# Substitutions in a minibinder against FK506-binding protein

The target is the FK506-binding protein of Neisseria meningitidis serogroup C.

Target sequence: MGSLIIEDLQESFGKEAVKGKEITVHYTGWLEDGTKFDSSLDRRQPLTITLGVGQVIKGWDEGFGGMKEGGKRKLTIPSEMGYGAHGAGGVIPPHATLIFEVELLKVYE

Starting binder: MRRRFRKFSSGMGLINLAGLLDTIFRRLYPNLDIEFYVEFEEDEDGEVIPERARMFLRVDDEEFEIEVDYGEATIEEIIERAKRLVEER

Modelled complex:
């Protein structure tokens, strides 16, 4: 079993992302071998979610907590907090560790 | 009409899956305007019910619901259902 690793890449001052708040983010996700499997930047469309309520993988729900607007983080997500033993349609292999870089663009009230 | 959603399994992250599907399907069907999105139901207090989510696929100006059978369907089966919707429309 692995653990979630959170690395703040950019300090910021602003509204804090807490459970129950809507937030808008940009993200890019890679496998450990460097394969990019998804990015909101490639679509030029940020993503809005409600944090901490199960809309996203567990590694995100836990990994964005405490982040502030303008912040950037690197999340290393063990498979148990991502797509688990099954993976995702051959895009995410079984038992894959996921690496995300995320930027918190907006926290809504 | 369509099968109702089943119990939401831990770790699936349906919004994250929709992003993966967007990436995959834009590559598979570059001449179509494709968008995946998810709607979650809320309880009486306005809290998201993660087990009650619906995934939708818009292809150009048509919209389809994708059945997501949490706990019984694999992500591969969800992908195949989405492919059929695109190809059989």
């Amino acid at each position: 079993m692995g653990s979630l690793i959170i690395e703040d890449l950019q300090e910021s001052f602003g509204k804090e992302a807490v459970k129950g708040k809507e937030i808008t983010v940009h993200y890019t996700g890679w496998l450990e071998d460097g394969t990019k499997f998804d990015s909101s930047l490639d679509r030029r469309q940020p993503l809005t979610i409600t944090l901490g309520v199960g809309q996203v993988i567990k590694g995100w729900d836990e990994g964005f907590g405490g982040m502030k607007e303008g912040g950037k983080r690197k999340l290393t997500i063990p498979s148990e907090m991502g797509y688990g033993a099954h993976g995702a349609g051959g895009v995410i292999p079984p038992h894959a560790t996921l690496i995300f870089e995320v930027e918190l663009l907006k926290v809504y009230e | 009409m369509r099968r109702r959603f089943r119990k939401f399994s831990s770790g699936m992250g349906l919004i994250n899956l929709a992003g993966l599907l967007d990436t995959i399907f834009r590559r598979l069907y570059p001449n179509l305007d494709i968008e995946f999105y998810v709607e979650f139901e809320e309880d009486e207090d306005g809290e998201v019910i993660p087990e009650r989510a619906r995934m939708f696929l818009r292809v150009d100006d048509e919209e389809f619901e994708i059945e997501v059978d949490y706990g019984e369907a694999t992500i591969e089966e969800i992908i195949e259902r989405a492919k059929r919707l695109v190809e059989e429309r």

Every structure and binding effect described here is computed, not measured.

## Phe40 to Ser and Pro50 to Phe

In the starting binder, our first baseline, loop residues Phe40 and Pro50 rest against target Gln55 and Gly54, respectively. If both substitutions are made, predicted binding is probably poorer, so the baseline stays. The replacements only graze those partners, and the binder shifts. Serine may be too small to cover Gln55.

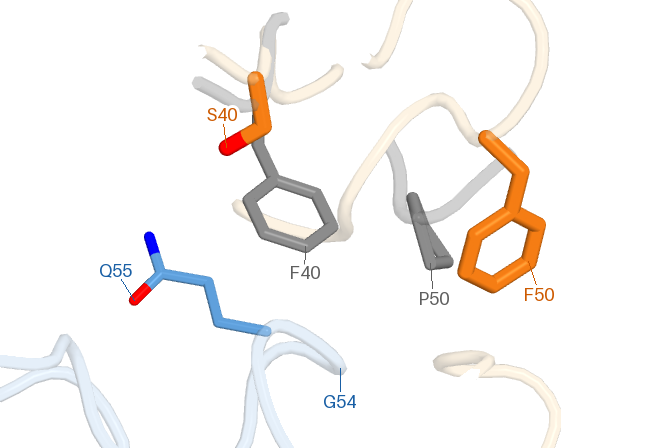
Phe40 to Ser and Pro50 to Phe near target Gly54 and Gln55 (blue), with the old binder overlaid on the new pose, old side chains gray and new ones orange. Throughout, dashed lines are the polar contacts of just the one model drawn; the discussion ignores those that don't recur across predictions.

## Thr23 to Ile

Thr23, on the binder's first helix, hydrogen-bonds to target Asp38. When introduced here, isoleucine improves predicted binding, and this mutant becomes the baseline. Ile23 packs against Asp38, and neighboring Ile24 gains contact with target Gly89. Nonpolar packing seems worth more here than a hydrogen bond that must compete with water.

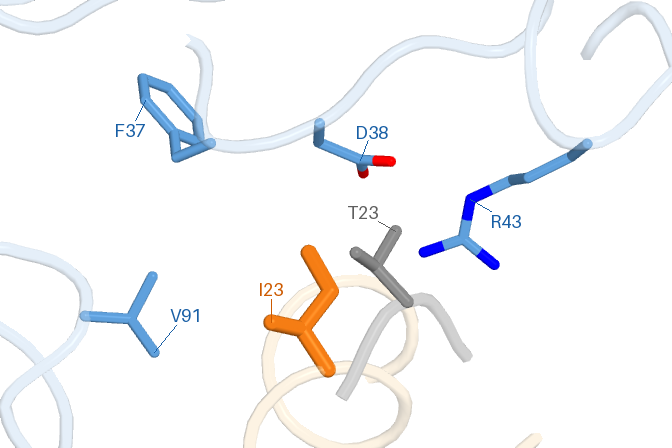
Thr23 to Ile beside target Phe37, Asp38, Arg43 and Val91.

## Leu20 to Tyr

Leu20, on the same helix, nestles against target Phe37, Tyr83 and Ile92. The tyrosine mutant is predicted to bind far more weakly than the baseline, and is dropped. No reliable bound arrangement emerges, perhaps because this hydrophobic patch cannot fit a rigid ring with a polar tip.

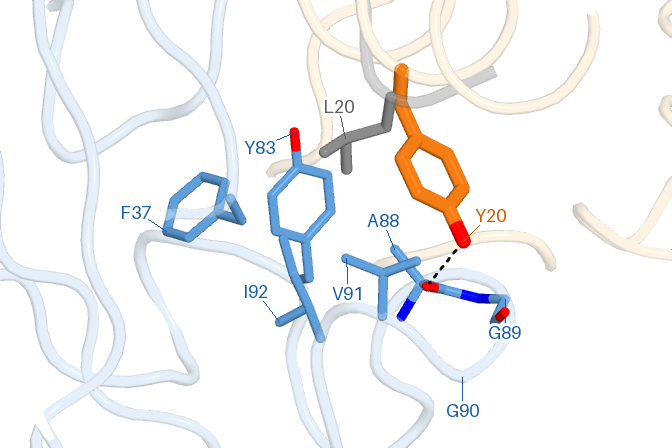
Leu20 to Tyr among target Phe37, Tyr83, Val91 and Ile92.

## Asn16 to Thr and Asp22 to Glu

On the first helix, Asn16 touches target Val56 and Ile57 and hydrogen-bonds to the latter's backbone, while Asp22 forms a salt bridge with target Arg43. With both substitutions, the binder is expected to bind about as tightly, and neither is kept. Thr16 preserves the hydrogen bond and adds contact with target Trp60, while Glu22 preserves the bridge. Conserved chemistry plausibly explains the tie.

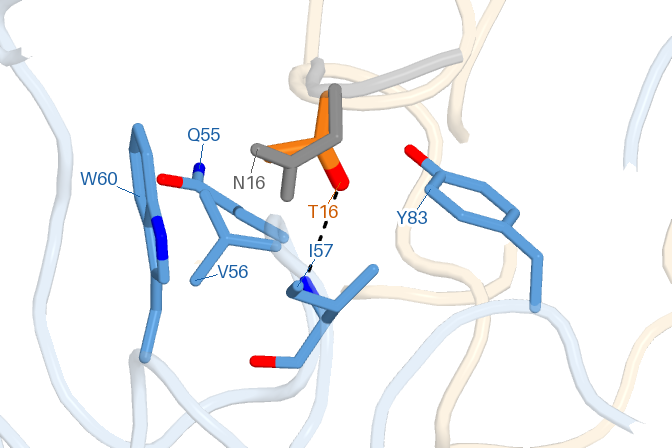
Asn16 to Thr near target Val56, Ile57, Trp60 and Tyr83.

## Leu14 to Gln, Asn16 to His and Phe40 to Gln

Binder Leu14, on the first helix, makes a backbone hydrogen bond with target Gln55. Phe40 leans on that same residue, and Asn16 bonds to target Ile57. If these substitutions go ahead, the baseline is predicted to remain much the better binder. The mutant has no dependable pose. Histidine may fit poorly in asparagine's place, but the three effects cannot be separated.

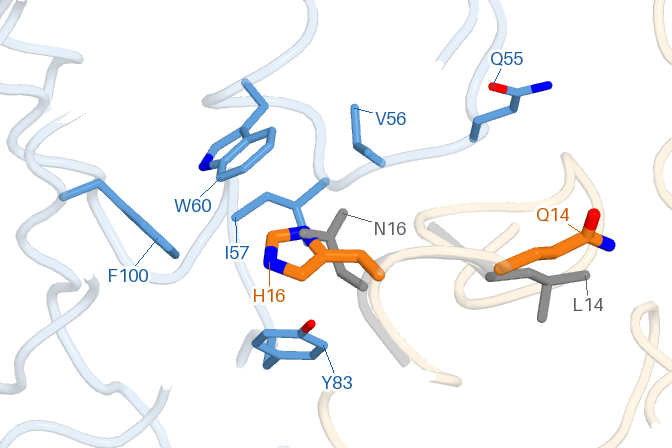
Leu14 to Gln and Asn16 to His near target Gln55, Val56 and Ile57.

## Lys7 to Asn, Asp22 to Glu and Glu88 to Ser

The binder's Lys7, in a loop, and Glu88, on the second helix, have no lasting target contacts, while Asp22 pairs with target Arg43. Incorporating all three substitutions is predicted to boost affinity, and they join the baseline. Glu22 keeps the salt bridge, and the other two still lack steady partners. The contacts don't explain the gain, and Glu22 also appeared in the earlier tie.

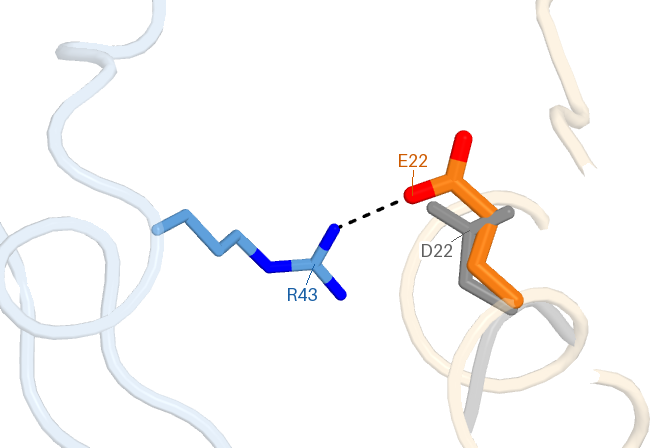
Asp22 to Glu beside target Arg43.

## Gly19 to Trp, Pro50 to Phe and Ile75 to Leu

Gly19, on the first helix, bonds through its backbone to target Arg43. Pro50 skims target Val53 and Gly54, and Ile75, on the second helix, meets target Tyr83 and Ala88. If these substitutions are made, predicted binding is far poorer, so they are discarded.

Trp19 reaches target Tyr27, Leu47 and their neighbors, and Phe50 rests on target Gly54. However, position 75 loses target Tyr83, and Leu20 loses target Ile92. The bulky indole may pry existing packing apart.

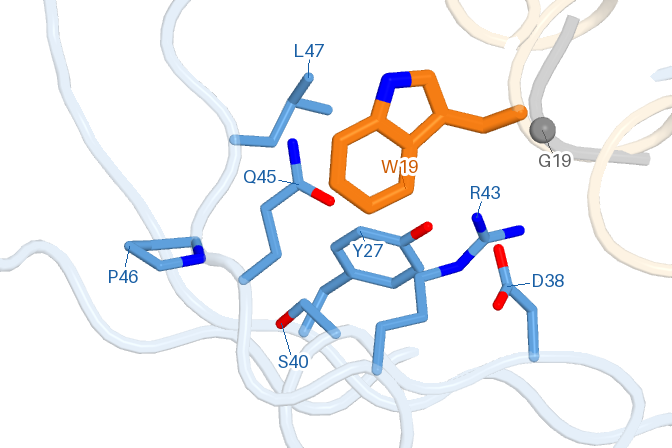
Gly19 to Trp among target Tyr27, Arg43, Gln45 and Leu47.

## Gly13 to Gln, Asn16 to Leu and Leu20 to Phe

Binder loop residue Gly13 brushes target Gly54 through Ile57, Asn16 bonds to that stretch, and Leu20 occupies the hydrophobic patch. When introduced together, the substitutions severely impair predicted binding and are rejected. No trustworthy complex is found. Leucine's side chain cannot supply asparagine's hydrogen bond, and phenylalanine may fit as badly as tyrosine at position 20.

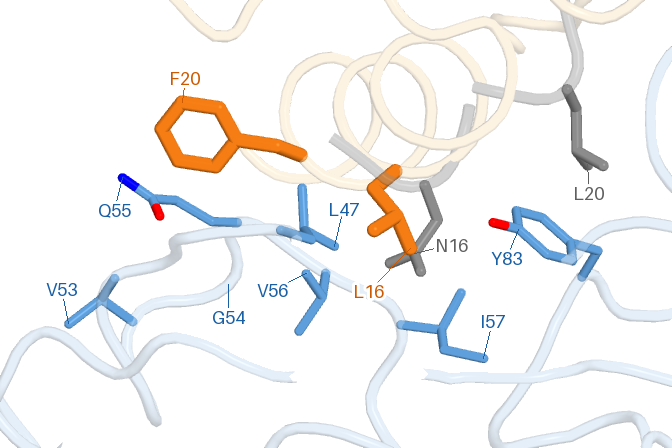
Asn16 to Leu and Leu20 to Phe with target Val56, Ile57 and Tyr83.

## Asn16 to Met, Val48 to Met and Ile79 to Leu

Asn16 bonds to target Ile57, loop residue Val48 touches target Thr50 and Val53, and Ile79, on the second helix, grazes target Gly89. This mutant is expected to bind far more weakly than the baseline, which stays.

Met16 extends to target Trp60 and Phe100 but lacks the hydrogen bond. Met48 trades target Thr50 for Gln55, and Leu79 has no steady partner. Binder Ile15 also loses target Leu47 and Val56, suggesting that the longer reach comes at the cost of unseating the helix.

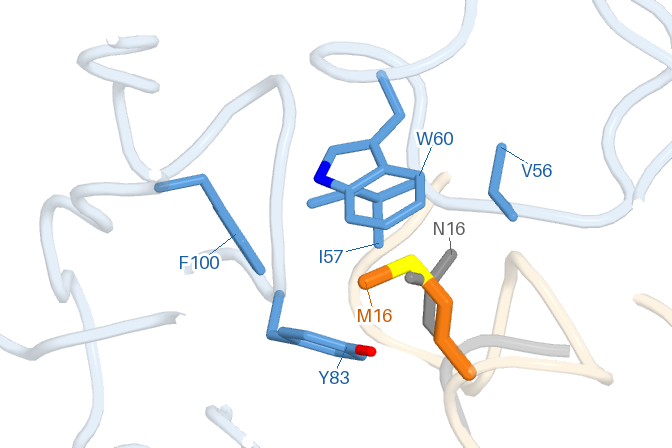
Asn16 to Met near target Ile57, Trp60 and Phe100.

## Gly19 to Glu and Val48 to Ala

Gly19 has its backbone bond to target Arg43, and Val48 covers target Thr50 and Val53. With these substitutions, the binder is expected to bind much less tightly, so neither is kept. Glu19 pairs with target Arg43 but sits near the target's negatively charged Asp38, and binder Glu22 loses its salt bridge. Ala48 retains only target Val53. Repulsion and reduced packing may both contribute.

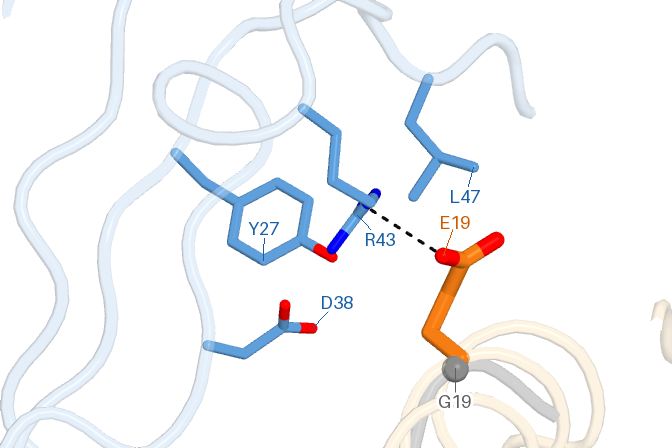
Gly19 to Glu near target Asp38 and Arg43.

## Glu22 to Trp and Pro50 to Met

Glu22 pairs with target Arg43, while Pro50 lightly touches target Val53 and Gly54. If both substitutions go ahead, the baseline is predicted to be roughly matched, and it is retained. Trp22 lies against target Arg43, and Met50 against target Gly54 and Gln55. That packing may offset the missing salt bridge.

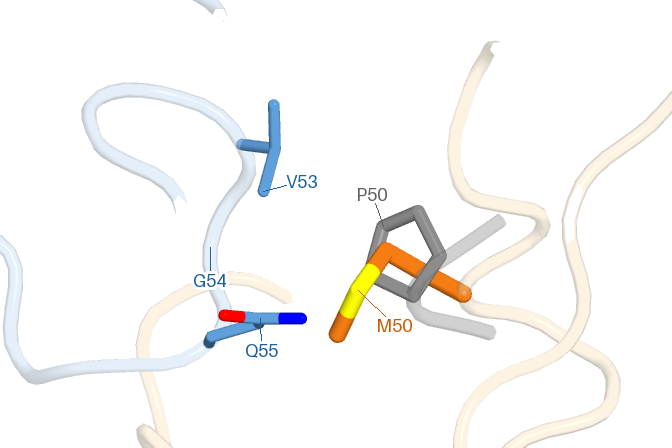
Pro50 to Met beside target Val53, Gly54 and Gln55.

## Glu22 to Gln and Val48 to Tyr

Glu22 supplies the bridge to target Arg43, and Val48 sits on target Thr50 and Val53. Incorporating this pair sharply reduces predicted affinity, so the baseline holds. Gln22 has no steady contact, Tyr48 only skims the target, and binder Gly19 loses its backbone bond. Tyrosine may be too large for valine's site.

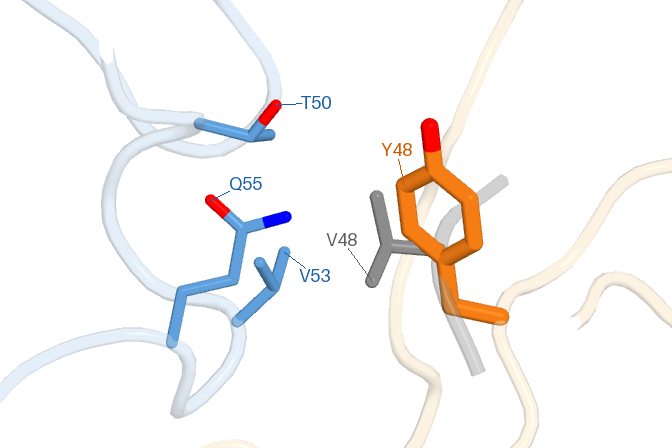
Val48 to Tyr near target Thr50, Val53 and Gln55.

## Leu14 to Ala

Leu14 meets target Gln55 backbone to backbone. If it becomes alanine, binding is predicted to be far poorer, and leucine stays. The mutant yields no convincing pose. Alanine has the same backbone, so that bond alone doesn't explain the result; leucine's side chain may brace the start of the binder's helix.

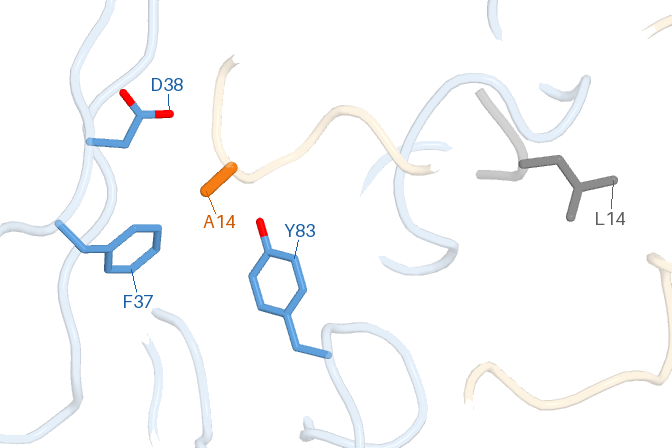
Leu14 to Ala with target Phe37, Asp38 and Tyr83, the old binder overlaid on the new pose.

## Leu57 to Phe and Ile79 to Val

Binder Leu57, on the second strand, has no lasting target contact, and Ile79 just reaches target Gly89. When introduced together, the substitutions impair modelled binding and are dropped. Neither new residue holds a target contact, and binder Ile75 loses target Tyr83. Altered internal packing may displace the second helix.

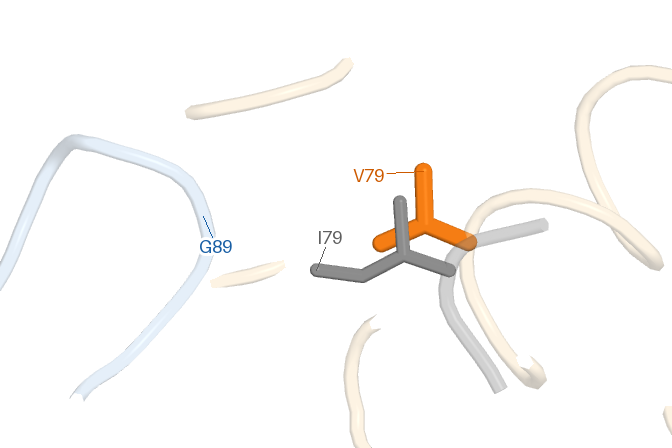
Ile79 to Val near target Gly89.

## Leu17 to Met, Arg26 to Asp and Ile75 to Val

On the first helix, Leu17 grazes target Tyr83, and Arg26 sits near the similarly charged target Arg43. Ile75 contacts target Tyr83 and Ala88. This mutant is predicted to show weaker binding than the baseline, and is set aside. Met17 settles against target Tyr83 and the like-charge pairing disappears, but Val75 keeps only target Ala88. That loss may outweigh the apparent gains.

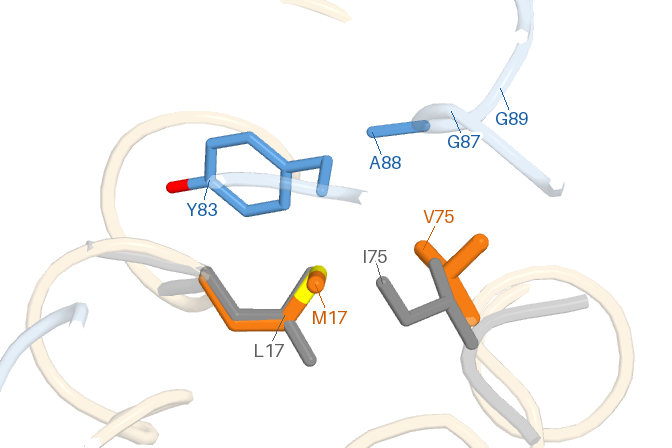
Leu17 to Met and Ile75 to Val near target Tyr83 and Ala88.

## Gly19 to Gln and Phe40 to His

Gly19 offers target Arg43 only a backbone bond, while Phe40 rests on target Gln55. With both substitutions, the binder is predicted to bind more tightly, making this the baseline.

Gln19 keeps the backbone bond and adds packing and another hydrogen bond to target Arg43. His40 still covers target Gln55 and now hydrogen-bonds to it. Glutamine plausibly suits position 19 because it has neither glutamate's charge nor tryptophan's bulk, though either substitution could drive the gain.

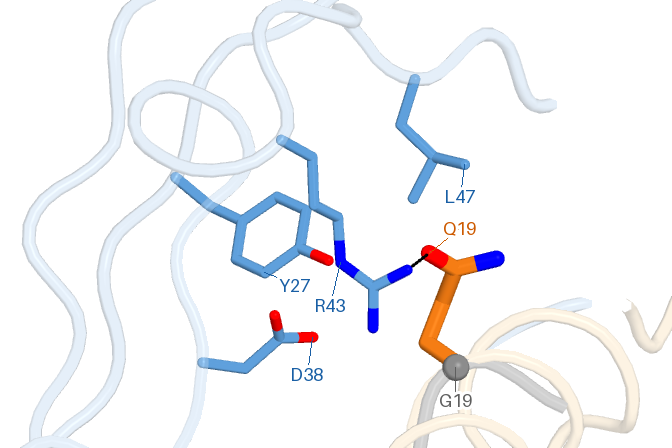
Gly19 to Gln among target Tyr27, Asp38, Arg43 and Leu47.

## Gly11 to Trp and Gln19 to Trp

Binder loop residue Gly11 has no steady partner, while Gln19 bonds to target Arg43. If both become tryptophan, the baseline is predicted to remain far the better binder. Trp11 scarcely reaches target Gly54. Trp19 packs broadly but gives up the side-chain hydrogen bond, and binder Ile75 loses target Tyr83. Crowding at position 19 is again a plausible cause.

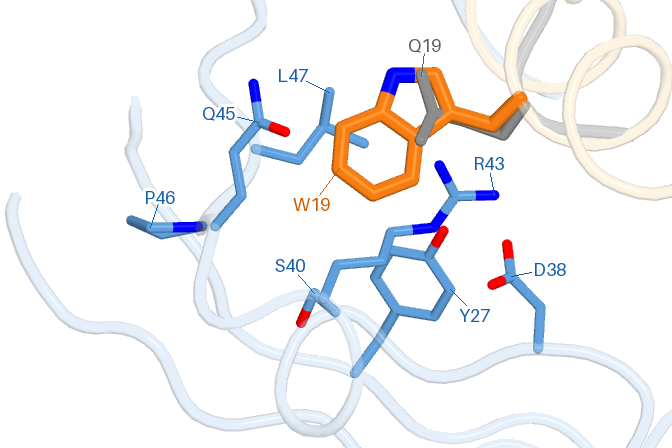
Gln19 to Trp among target Tyr27, Arg43, Gln45 and Leu47.

## Val68 to Leu

Val68 lies in a binder loop without lasting target contact. Incorporating leucine is predicted to reduce affinity, so valine stays. Leu68 also stays off the target, but binder Ile24 and Ile75 lose target Gly89 and Tyr83, respectively. The larger side chain may act indirectly by shifting the helices.

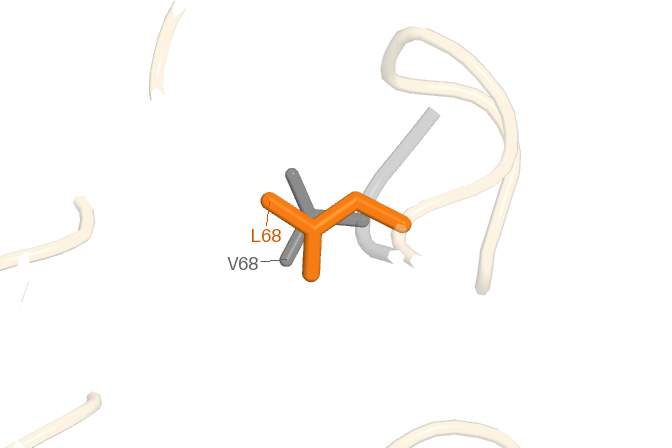
Val68 to Leu, with no target residue close enough to draw.

## What this target wants from a binder

The best design is the baseline reached with Gly19 to Gln and Phe40 to His. It also carries Lys7 to Asn, Asp22 to Glu, Thr23 to Ile and Glu88 to Ser. It is predicted to bind far better than the start, with a confidently modelled interface.

Final binder: MRRRFRNFSSGMGLINLAQLLEIIFRRLYPNLDIEFYVEHEEDEDGEVIPERARMFLRVDDEEFEIEVDYGEATIEEIIERAKRLVESR

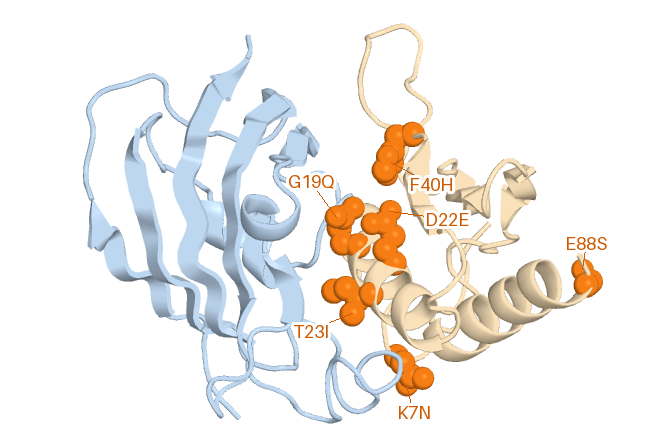
The final complex, with the target pale blue, the binder pale orange and substituted side chains as orange spheres.

The predictions favor aliphatic packing along the binder's first helix: Ile15 against target Leu47, Ile49 and Val56, Leu20 against target Phe37, Tyr83 and Ile92, and Ile23 and Ile24 against target Val91. Binder Val48 and Ile75 extend that surface.

They also favor well-placed polar groups on the binder: asparagine or perhaps threonine at 16 for the target's Ile57 backbone, Gln19 and Glu22 for target Arg43, and His40 for target Gln55. The salt bridge at 22 may be replaceable by packing.

Single substitutions argue against Tyr20, Ala14 and Leu68 in the binder, the latter two suggesting that internal support matters. Combined substitutions argue, less directly, against tryptophan or negative charge at 19, losing the hydrogen bond at 16, and resizing Val48 or Ile75.